The target is the peroxide-responsive transcriptional repressor PerR, from Rugosimonospora.

Target sequence: MGGGQAHADGDGIAQVLRAAGLTITAPRRAVYRLLFGRERPVGAGEVFDLLRADGSRLGITSVYRVLHSFAGAGLVHVFAGEEQRYRICDPVPHAHLVCEECGRVIERPADTVRQWLSAARHDADFVANVERSDVYGLCGRCRPGSHVGPTPSASTVGDTP

Starting minibinder: MSRIERLKEEAMARARRIYEELGDTPRGRRAAFDVIERFEKRHGDEVDSYSAEEYRFIWRLAR

Backbone model:
């Protein structure tokens, strides 16, 4: 009953897609189910590989089309990087603090970012897109001088439930 | 090399040639991406994996 609304089942996924104005298709259901509940943004190649591991035969070009449709409908946030990565959006508008080392995403209320962007664009003749405003840096575990016994374990970072 | 891997290599090579010829423009990216889409329409369910280089190229086209 968590805040993400457990929409991983067939009826829940269909409702999410319909509410976003998207037609309900097997590819969209499969990709949404895969992304649901993931804390770290994932790339299209990883989505493809994970679908293959689950037995899906969906092609990589279809994965890109589905992710593009989700981004256009506001279901996923697109994170910058060497390649775009995707994560299901919270229903409440947020800004994101993104760790460049481990990929951790920290959500912050949009109001404070909106206030800053309003002030910053005052003299710039610029319209800001608050919902695409991400801040990149280092989280507390990854910043230099952290006292949380840093262990280089990028290959062994367990996200096991 | 399997037949599906050879067909994939041929599609990727053709897409790269189109991309090189037309350039990194919306038209060039779409034309190259269409080649890969047509390959996948015919054979995509037989493909088990793409290499890191292959999916990065496809991603570049999909922008």
């Amino acid at each position: 009953m968590g805040g993400g609304q457990a929409h991983a089942d067939g009826d829940g996924i269909a409702q999410v897609l319909r509410a976003a104005g998207l037609t309900i298709t097997a590819p969209r259901r499969a990709v949404y189910r895969l992304l649901f509940g993931r804390e770290r943004p994932v790339g299209a190649g990883e989505v493809f590989d994970l679908l293959r591991a689950d037995g899906s035969r969906l092609g990589i070009t279809s994965v890109y089309r589905v992710l593009h449709s989700f981004a256009g409908a506001g279901l996923v946030h697109v994170f910058a990087g060497e390649e775009q990565r995707y994560r299901i959006c919270d229903p409440v508008p947020h800004a994101h603090l993104v760790c460049e080392e481990c990929g951790r995403v920290i959500e912050r209320p949009a109001d404070t970012v909106r206030q800053w962007l309003s002030a910053a664009r005052h003299d710039a003749d610029f319209v800001a897109n608050v919902e695409r405003s991400d801040v990149y840096g280092l989280c507390g575990r990854c910043r230099p001088g952290s006292h949380v016994g840093p262990t280089p374990s990028a290959s062994t970072v367990g996200d096991t439930p | 090399m399997s037949r599906i891997e050879r067909l994939k290599e041929e599609a990727m090579a053709r897409a790269r040639r189109i991309y090189e010829e037309l350039g990194d423009t919306p038209r060039g990216r779409r034309a190259a991406f269409d080649v890969i889409e047509r390959f996948e329409k015919r054979h995509g369910d037989e493909v088990d994996s793409y290499s890191a280089e292959e999916y990065r190229f496809i991603w570049r086209l999909a922008r």

Every structure and every shift in binding described here is a computed prediction, not a measurement.

## His43 to Tyr

Does changing the binder's His43 to Tyr hurt binding to the target? Yes, predicted binding suffers. Position 43 sits in helix 2, and neither ring makes a lasting contact with the target, so the contacts don't explain the loss. The starting design remains the parent, the best design so far and the one each new variant is made from.

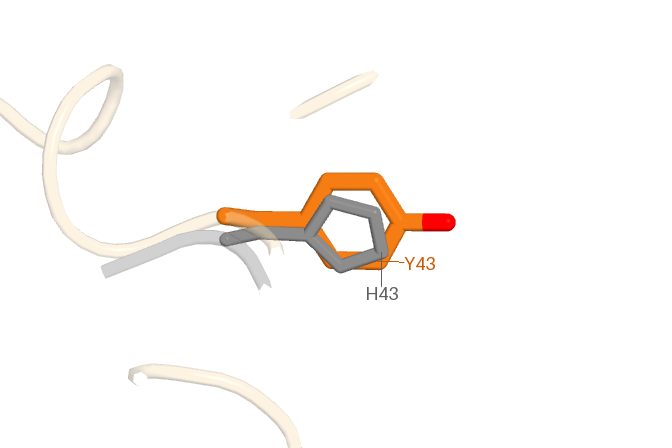
His43 to Tyr, with the old side chain in gray and the new one in orange; target residues, blue in these close-ups, are too distant to appear here. These views use one predicted model apiece and draw its polar contacts as dashes; only those that persist from model to model count as bonds in the text.

## Glu37 to Leu

Does the Glu37 to Leu variant bind more tightly or more loosely than the parent? More loosely, by the prediction. Glu37, in helix 2, rests against the target's Thr61 and forms a salt bridge with its Arg65. Leucine has no charge to offer the arginine and only grazes either residue, which probably accounts for the drop. Glu37 stays.

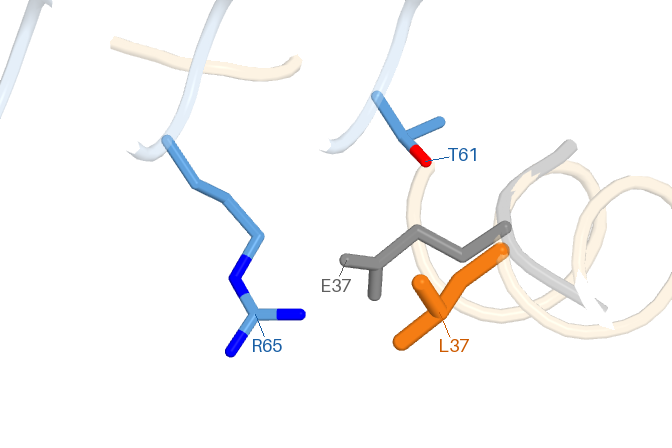
Glu37 to Leu, beside the target's Thr61 and Arg65.

## Glu40 to Val and Ile58 to Phe

Do Glu40 to Val and Ile58 to Phe together weaken or strengthen binding? They are predicted to weaken it greatly. In the parent, Glu40 of helix 2 nestles against the target's Gly59, Ile60 and Thr61, hydrogen bonding to the backbone of the last two and to the threonine side chain. Ile58, in helix 3, leans on the target's Tyr64.

The variant cannot be placed reliably on the target. Valine's side chain cannot make those hydrogen bonds, and phenylalanine may be too bulky, but the pair doesn't reveal how the blame divides. Both changes are dropped.

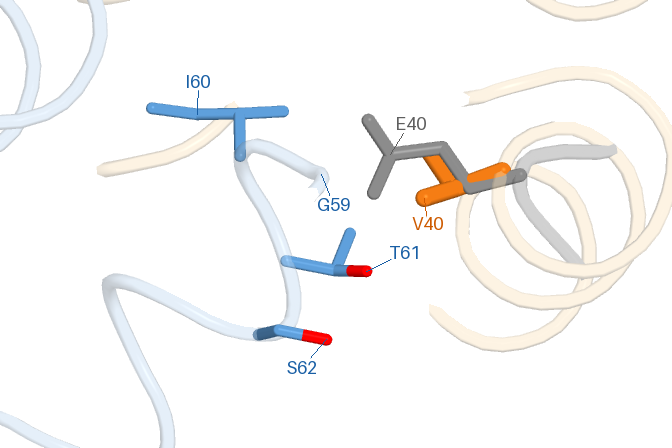
Glu40 to Val, with the variant laid onto the parent's pose near the target's Gly59, Ile60, Thr61 and Ser62.

## Asp45 to Glu

Would Asp45 to Glu hurt binding? No, it is predicted to help. At this helix 2 position, both residues lie against the target's Arg57 and hydrogen bond to it through their own backbone, so the contacts don't show where the gain comes from. One possibility is that glutamate sits more comfortably in a helix than aspartate. This variant becomes the parent.

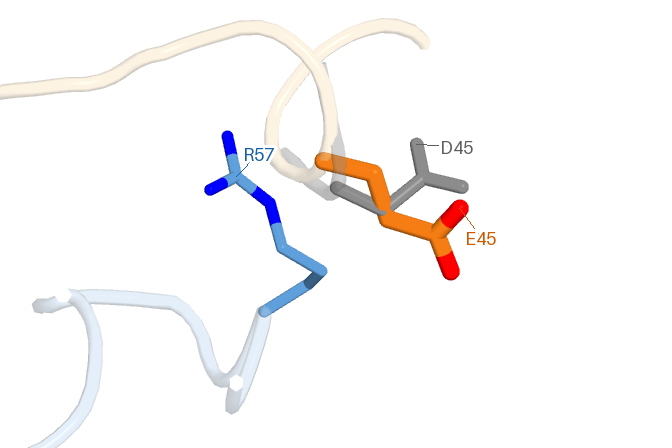
Asp45 to Glu, next to the target's Arg57.

## Glu45 to Ser

With Glu45 changed to Ser, is the binder's hold tighter or looser? Neither; it is expected to bind about as well. Serine keeps the backbone hydrogen bond to the target's Arg57 but no longer packs against it. That suggests neither the packing nor the negative charge is essential, and the earlier gain may owe more to removing aspartate than to adding glutamate. The parent keeps Glu45.

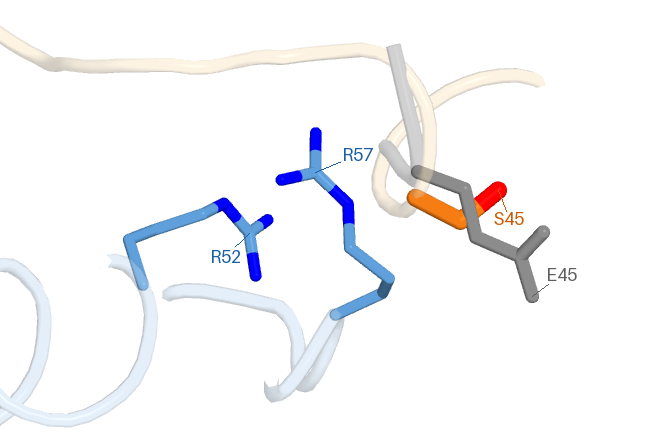
Glu45 to Ser, with the target's Arg52 and Arg57.

## Asp48 to Asn

Does Asp48 to Asn weaken or strengthen binding? Neither; the prediction holds steady. Asp48, in the loop between helices 2 and 3, forms a salt bridge with the target's Arg57. Asparagine is similar in shape but neutral, and it hydrogen bonds to the same arginine, which seems to serve about equally well. Asp48 stays.

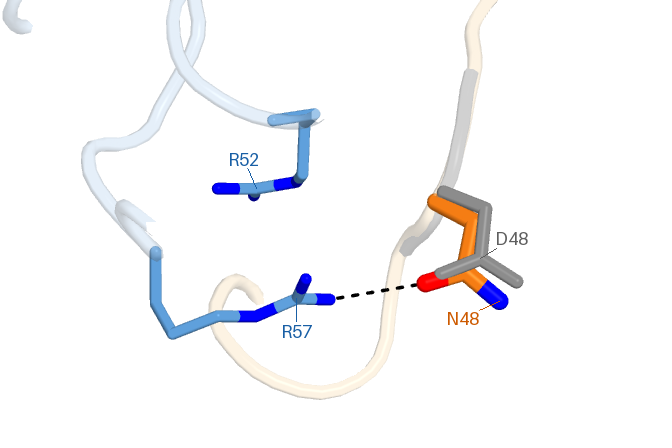
Asp48 to Asn, with the target's Arg52 and Arg57.

## Ile58 to Trp

Is there a cost to changing Ile58 to Trp? Yes, predicted binding suffers badly. Isoleucine sits against the target's Tyr64, whereas the tryptophan variant has no trustworthy bound position. Both side chains are hydrophobic, so size or shape is the likely trouble. This also makes it plausible that phenylalanine here contributed to the earlier loss. Ile58 is retained.

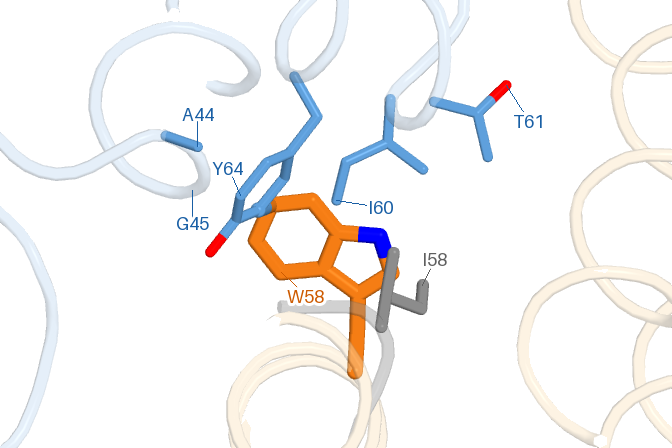
Ile58 to Trp, among target residues including Ile60, Thr61 and Tyr64.

## Glu54 to Asp

Does the Glu54 to Asp variant bind more tightly or more loosely than the parent? More loosely, as modelled. Neither residue keeps up a contact with the target from this spot in helix 3, but the neighbours shift. The binder's Tyr55 loses its backbone hydrogen bond to the target's Tyr64 and now touches the target's Asp49, while the binder's Ile58 reaches the target's Ile60. The effect looks indirect, perhaps because aspartate unsettles the helix. Glu54 stays.

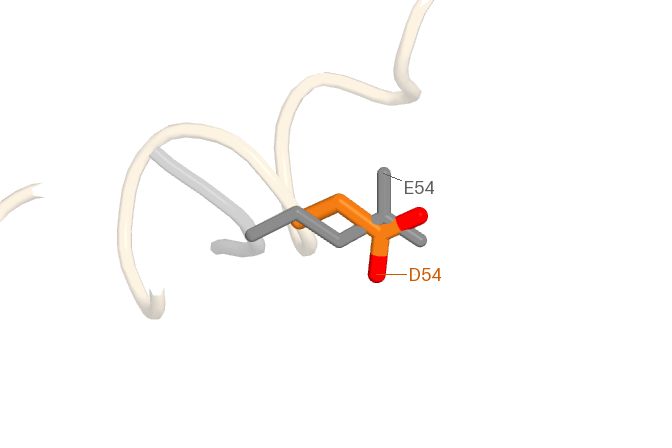
Glu54 to Asp, with no target residue near enough to be drawn.

## Glu40 to Asn and Gly44 to Glu

Do Glu40 to Asn and Gly44 to Glu weaken or strengthen binding? Together they weaken it sharply in the prediction. In the parent's helix 2, Glu40 hydrogen bonds to the target's Ile60 and Thr61, and the backbone of Gly44 bonds to the target's Arg52. The variant settles into no dependable arrangement. Losing the carboxylate at 40 could be responsible, as could adding a side chain at 44. Neither change is kept.

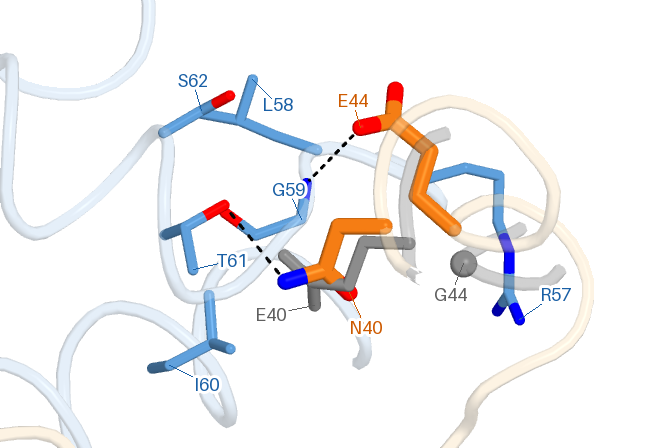
Glu40 to Asn and Gly44 to Glu, along the target's stretch from Arg57 to Ser62.

## Phe33 to Asn and Ile58 to Met

Would Phe33 to Asn, paired with Ile58 to Met, hurt binding? Yes, the predicted loss is large. Phe33 in helix 2 covers the target's Thr61, and Ile58 meets the target's Tyr64. With both replaced, the binder's placement is uncertain. A small polar amide gives up the ring's broad surface, and flexible methionine lacks isoleucine's branched shape, so either could matter. The parent is unchanged.

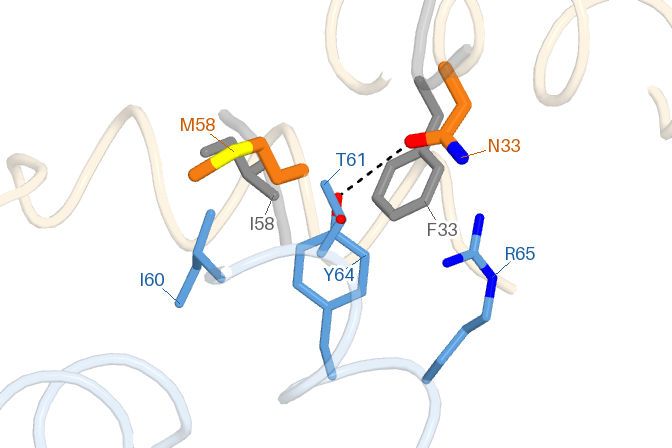
Phe33 to Asn and Ile58 to Met, with the target's Ile60, Thr61, Tyr64 and Arg65.

## Tyr50 to Met

Does Tyr50 to Met make for a tighter or a looser binder? A much looser one, according to the prediction. From the loop, Tyr50 spans the target's Phe48 and Ile60. Methionine holds on to Phe48 alone, and although the binder's Ile58 picks up a contact with Ile60, that doesn't compensate. This hydrophobic patch appears to suit a broad ring better than a slender chain. Tyr50 stays.

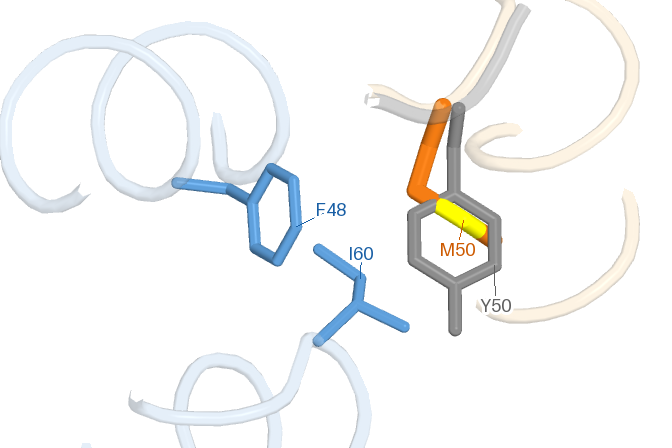
Tyr50 to Met, beside the target's Phe48 and Ile60.

## Asp48 to Arg and Trp59 to Glu

Do Asp48 to Arg and Trp59 to Glu weaken or strengthen binding? Neither; computed binding stays about level. Arg48 gives up the salt bridge to the target's Arg57 and merely brushes its Phe48. The binder's Glu45 and Val47 lose their backbone bonds to Arg57 too, though Glu45 gains one to the target's Arg52.

In helix 3, Glu59 keeps tryptophan's contacts with the target's Tyr64 and Gln84 and adds a hydrogen bond to the Gln84 backbone, but presses against the target's like-charged Glu83. The binder's Arg63 also reaches Gln84, while its Tyr55 loses the backbone bond to Tyr64. Gains and losses may be cancelling, and neither change is carried forward.

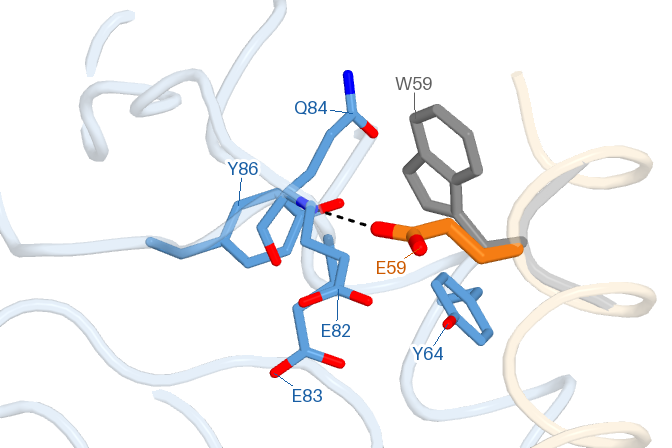
Trp59 to Glu, with target residues including Tyr64, Glu83 and Gln84.

## Glu37 to Asp and Glu40 to Asp

Does it hurt to shorten two acids at once, Glu37 to Asp and Glu40 to Asp? No, predicted binding improves. Asp37 keeps the salt bridge with the target's Arg65 and the contact with its Thr61, and adds a hydrogen bond to that threonine. Asp40 preserves glutamate's packing and its hydrogen bonds to the target's Ile60 and Thr61, and the binder's Ile58 now touches Ile60 as well.

Shorter side chains may let helix 2 sit more snugly while keeping both charges, though neither change can be credited alone. Both pass into the new parent.

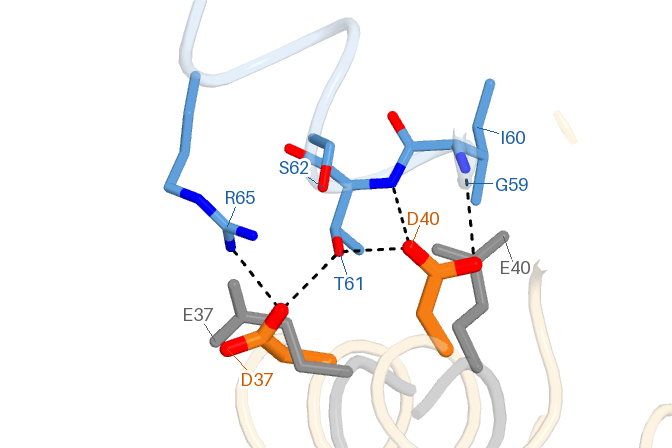
Glu37 to Asp and Glu40 to Asp, with target residues including Ile60, Thr61 and Arg65.

## Trp59 to Asp

Does the Trp59 to Asp variant bind more tightly or more loosely than this parent? More tightly, in the prediction. Here Trp59 lies against the target's Ala44 and Tyr64. Aspartate lets go of Ala44 but stays against Tyr64 and hydrogen bonds to it, touches the target's Glu83, and bonds to the backbone of its Gln84. The binder's Arg63 joins in, bonding to the backbone of the target's Gly81 and Glu82 and resting on Gln84.

A small polar residue seems to let the binder engage this target loop in a way the bulky ring does not. Asp59 is carried forward.

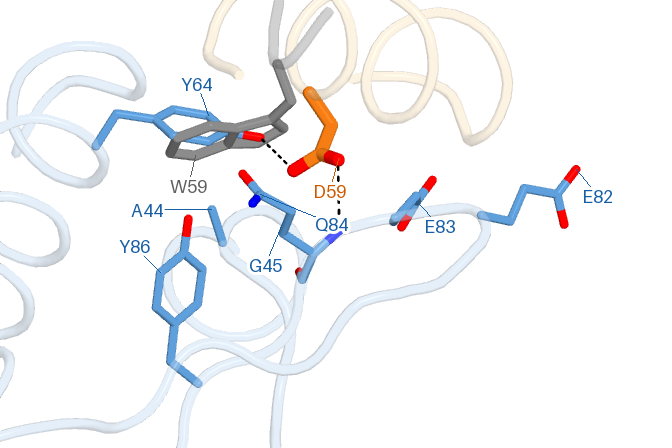
Trp59 to Asp, with target residues including Ala44, Tyr64, Glu83 and Gln84.

## Val47 to Leu

Does Val47 to Leu weaken or strengthen binding? Neither; it is predicted to stay much the same. This loop residue hydrogen bonds to the target's Arg52 and Arg57 through its backbone, which leucine does just as readily. The binder's Phe33 gains a contact with the target's Tyr64, to no clear benefit. Val47 stays.

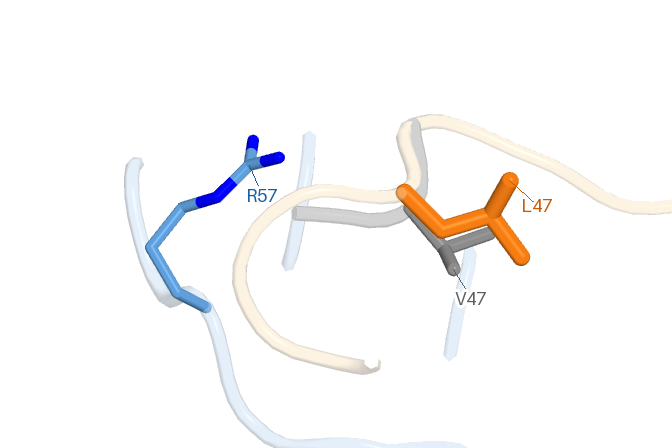
Val47 to Leu, near the target's Arg57.

## Tyr55 to Arg

Would Tyr55 to Arg hurt binding? No, it is essentially neutral as modelled. In the current parent, Tyr55 reaches from helix 3 to the target's Gly45, Phe48 and Asp49, hydrogen bonding to the aspartate. Arginine keeps the Gly45 contact and forms a salt bridge with Asp49, but leaves Phe48. The charge pair plausibly offsets the lost ring packing. The parent keeps Tyr55.

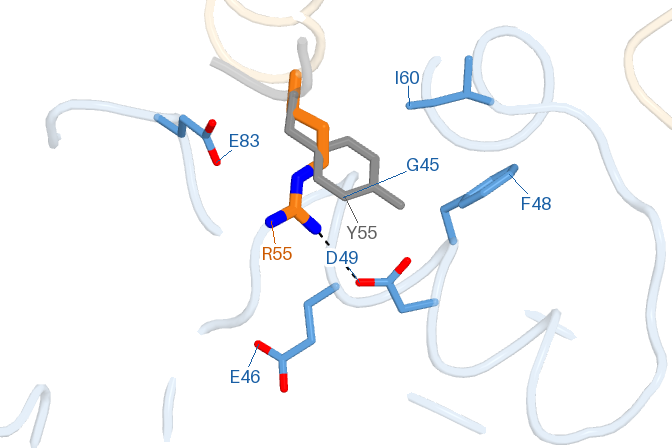
Tyr55 to Arg, with target residues including Gly45, Phe48 and Asp49.

## Asp59 to Val

With Asp59 changed to Val, is binding tighter or looser than the parent's? It is expected to be looser. Valine still touches the target's Tyr64 and Glu83, but it cannot make aspartate's hydrogen bonds to Tyr64 and the Gln84 backbone. The binder's Arg63 also loses its hold on the target's Gly81, Glu82 and Gln84. Small size alone is apparently not enough at 59 without a hydrogen bond acceptor. Asp59 stays.

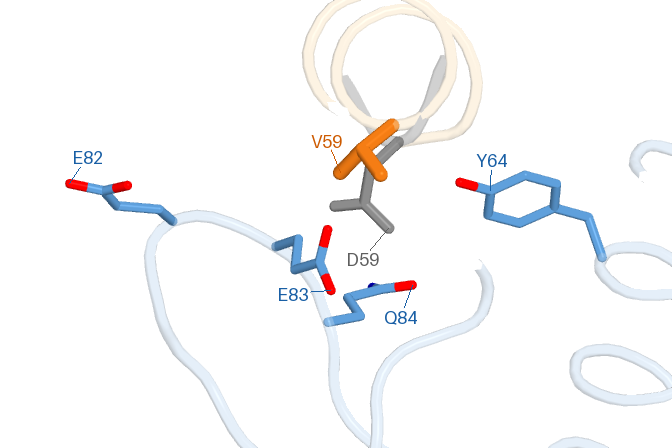
Asp59 to Val, with the target's Tyr64, Glu82, Glu83 and Gln84.

## Val47 to Ile

Does Val47 to Ile weaken or strengthen binding? Neither; predicted binding is steady. As with leucine, the backbone bonds to the target's Arg52 and Arg57 survive, and the binder's Phe33 picks up the target's Tyr64. Similar results from these aliphatic residues fit a position that works mainly through its backbone. Val47 is retained.

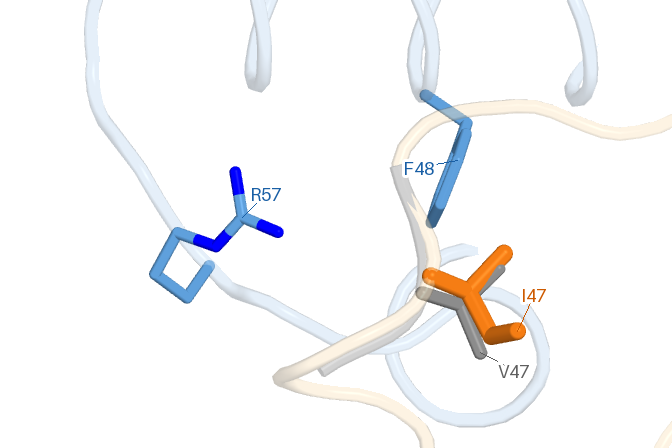
Val47 to Ile, near the target's Phe48 and Arg57.

## What PerR wants from a binder

The best design overall carries Glu37 to Asp, Glu40 to Asp, Asp45 to Glu and Trp59 to Asp. It is predicted to bind far better than the starting design, and its interface is modelled with confidence.

Final sequence: MSRIERLKEEAMARARRIYEELGDTPRGRRAAFDVIDRFDKRHGEEVDSYSAEEYRFIDRLAR

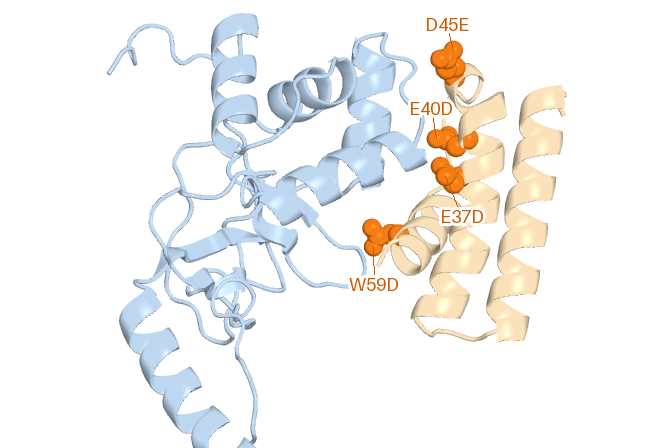
The whole final complex, with the target in pale blue, the binder in pale orange and the side chains that differ from the start as orange spheres.

On the binder's helix 2, the predictions favor short acids at 37 and 40, taken as a pair. Asp37 engages the target's Thr61 and Arg65, while Asp40 hydrogen bonds to the backbone of its Ile60 and Thr61. On helix 3 they favor another aspartate at 59, which bonds to the target's Tyr64 and, together with the binder's Arg63, holds the target loop from Gly81 to Gln84.

Between these polar anchors, they favor well-fitted hydrophobic side chains: an aromatic ring at 50 across the target's Phe48 and Ile60, and a compact isoleucine at 58 against its Ile60 and Tyr64. The binder's Phe33 covers the target's Thr61, though its own contribution is never isolated.

The target's Arg52 and Arg57 are held largely by the binder's backbone at 44, 45 and 47, which leaves some freedom. Predicted binding changes little with serine at 45, leucine or isoleucine at 47, or asparagine at 48. Likewise, either tyrosine or arginine at 55 can partner the target's Asp49.

The predictions argue most strongly against tryptophan at 58 and methionine at 50. They also disfavor leucine at 37, aspartate at 45 and valine in place of Asp59. Both variants that remove the acid at 40 fare very poorly, although each carries a second change. Even positions without a lasting target contact need care, since tyrosine at 43 and aspartate at 54 each lower predicted binding.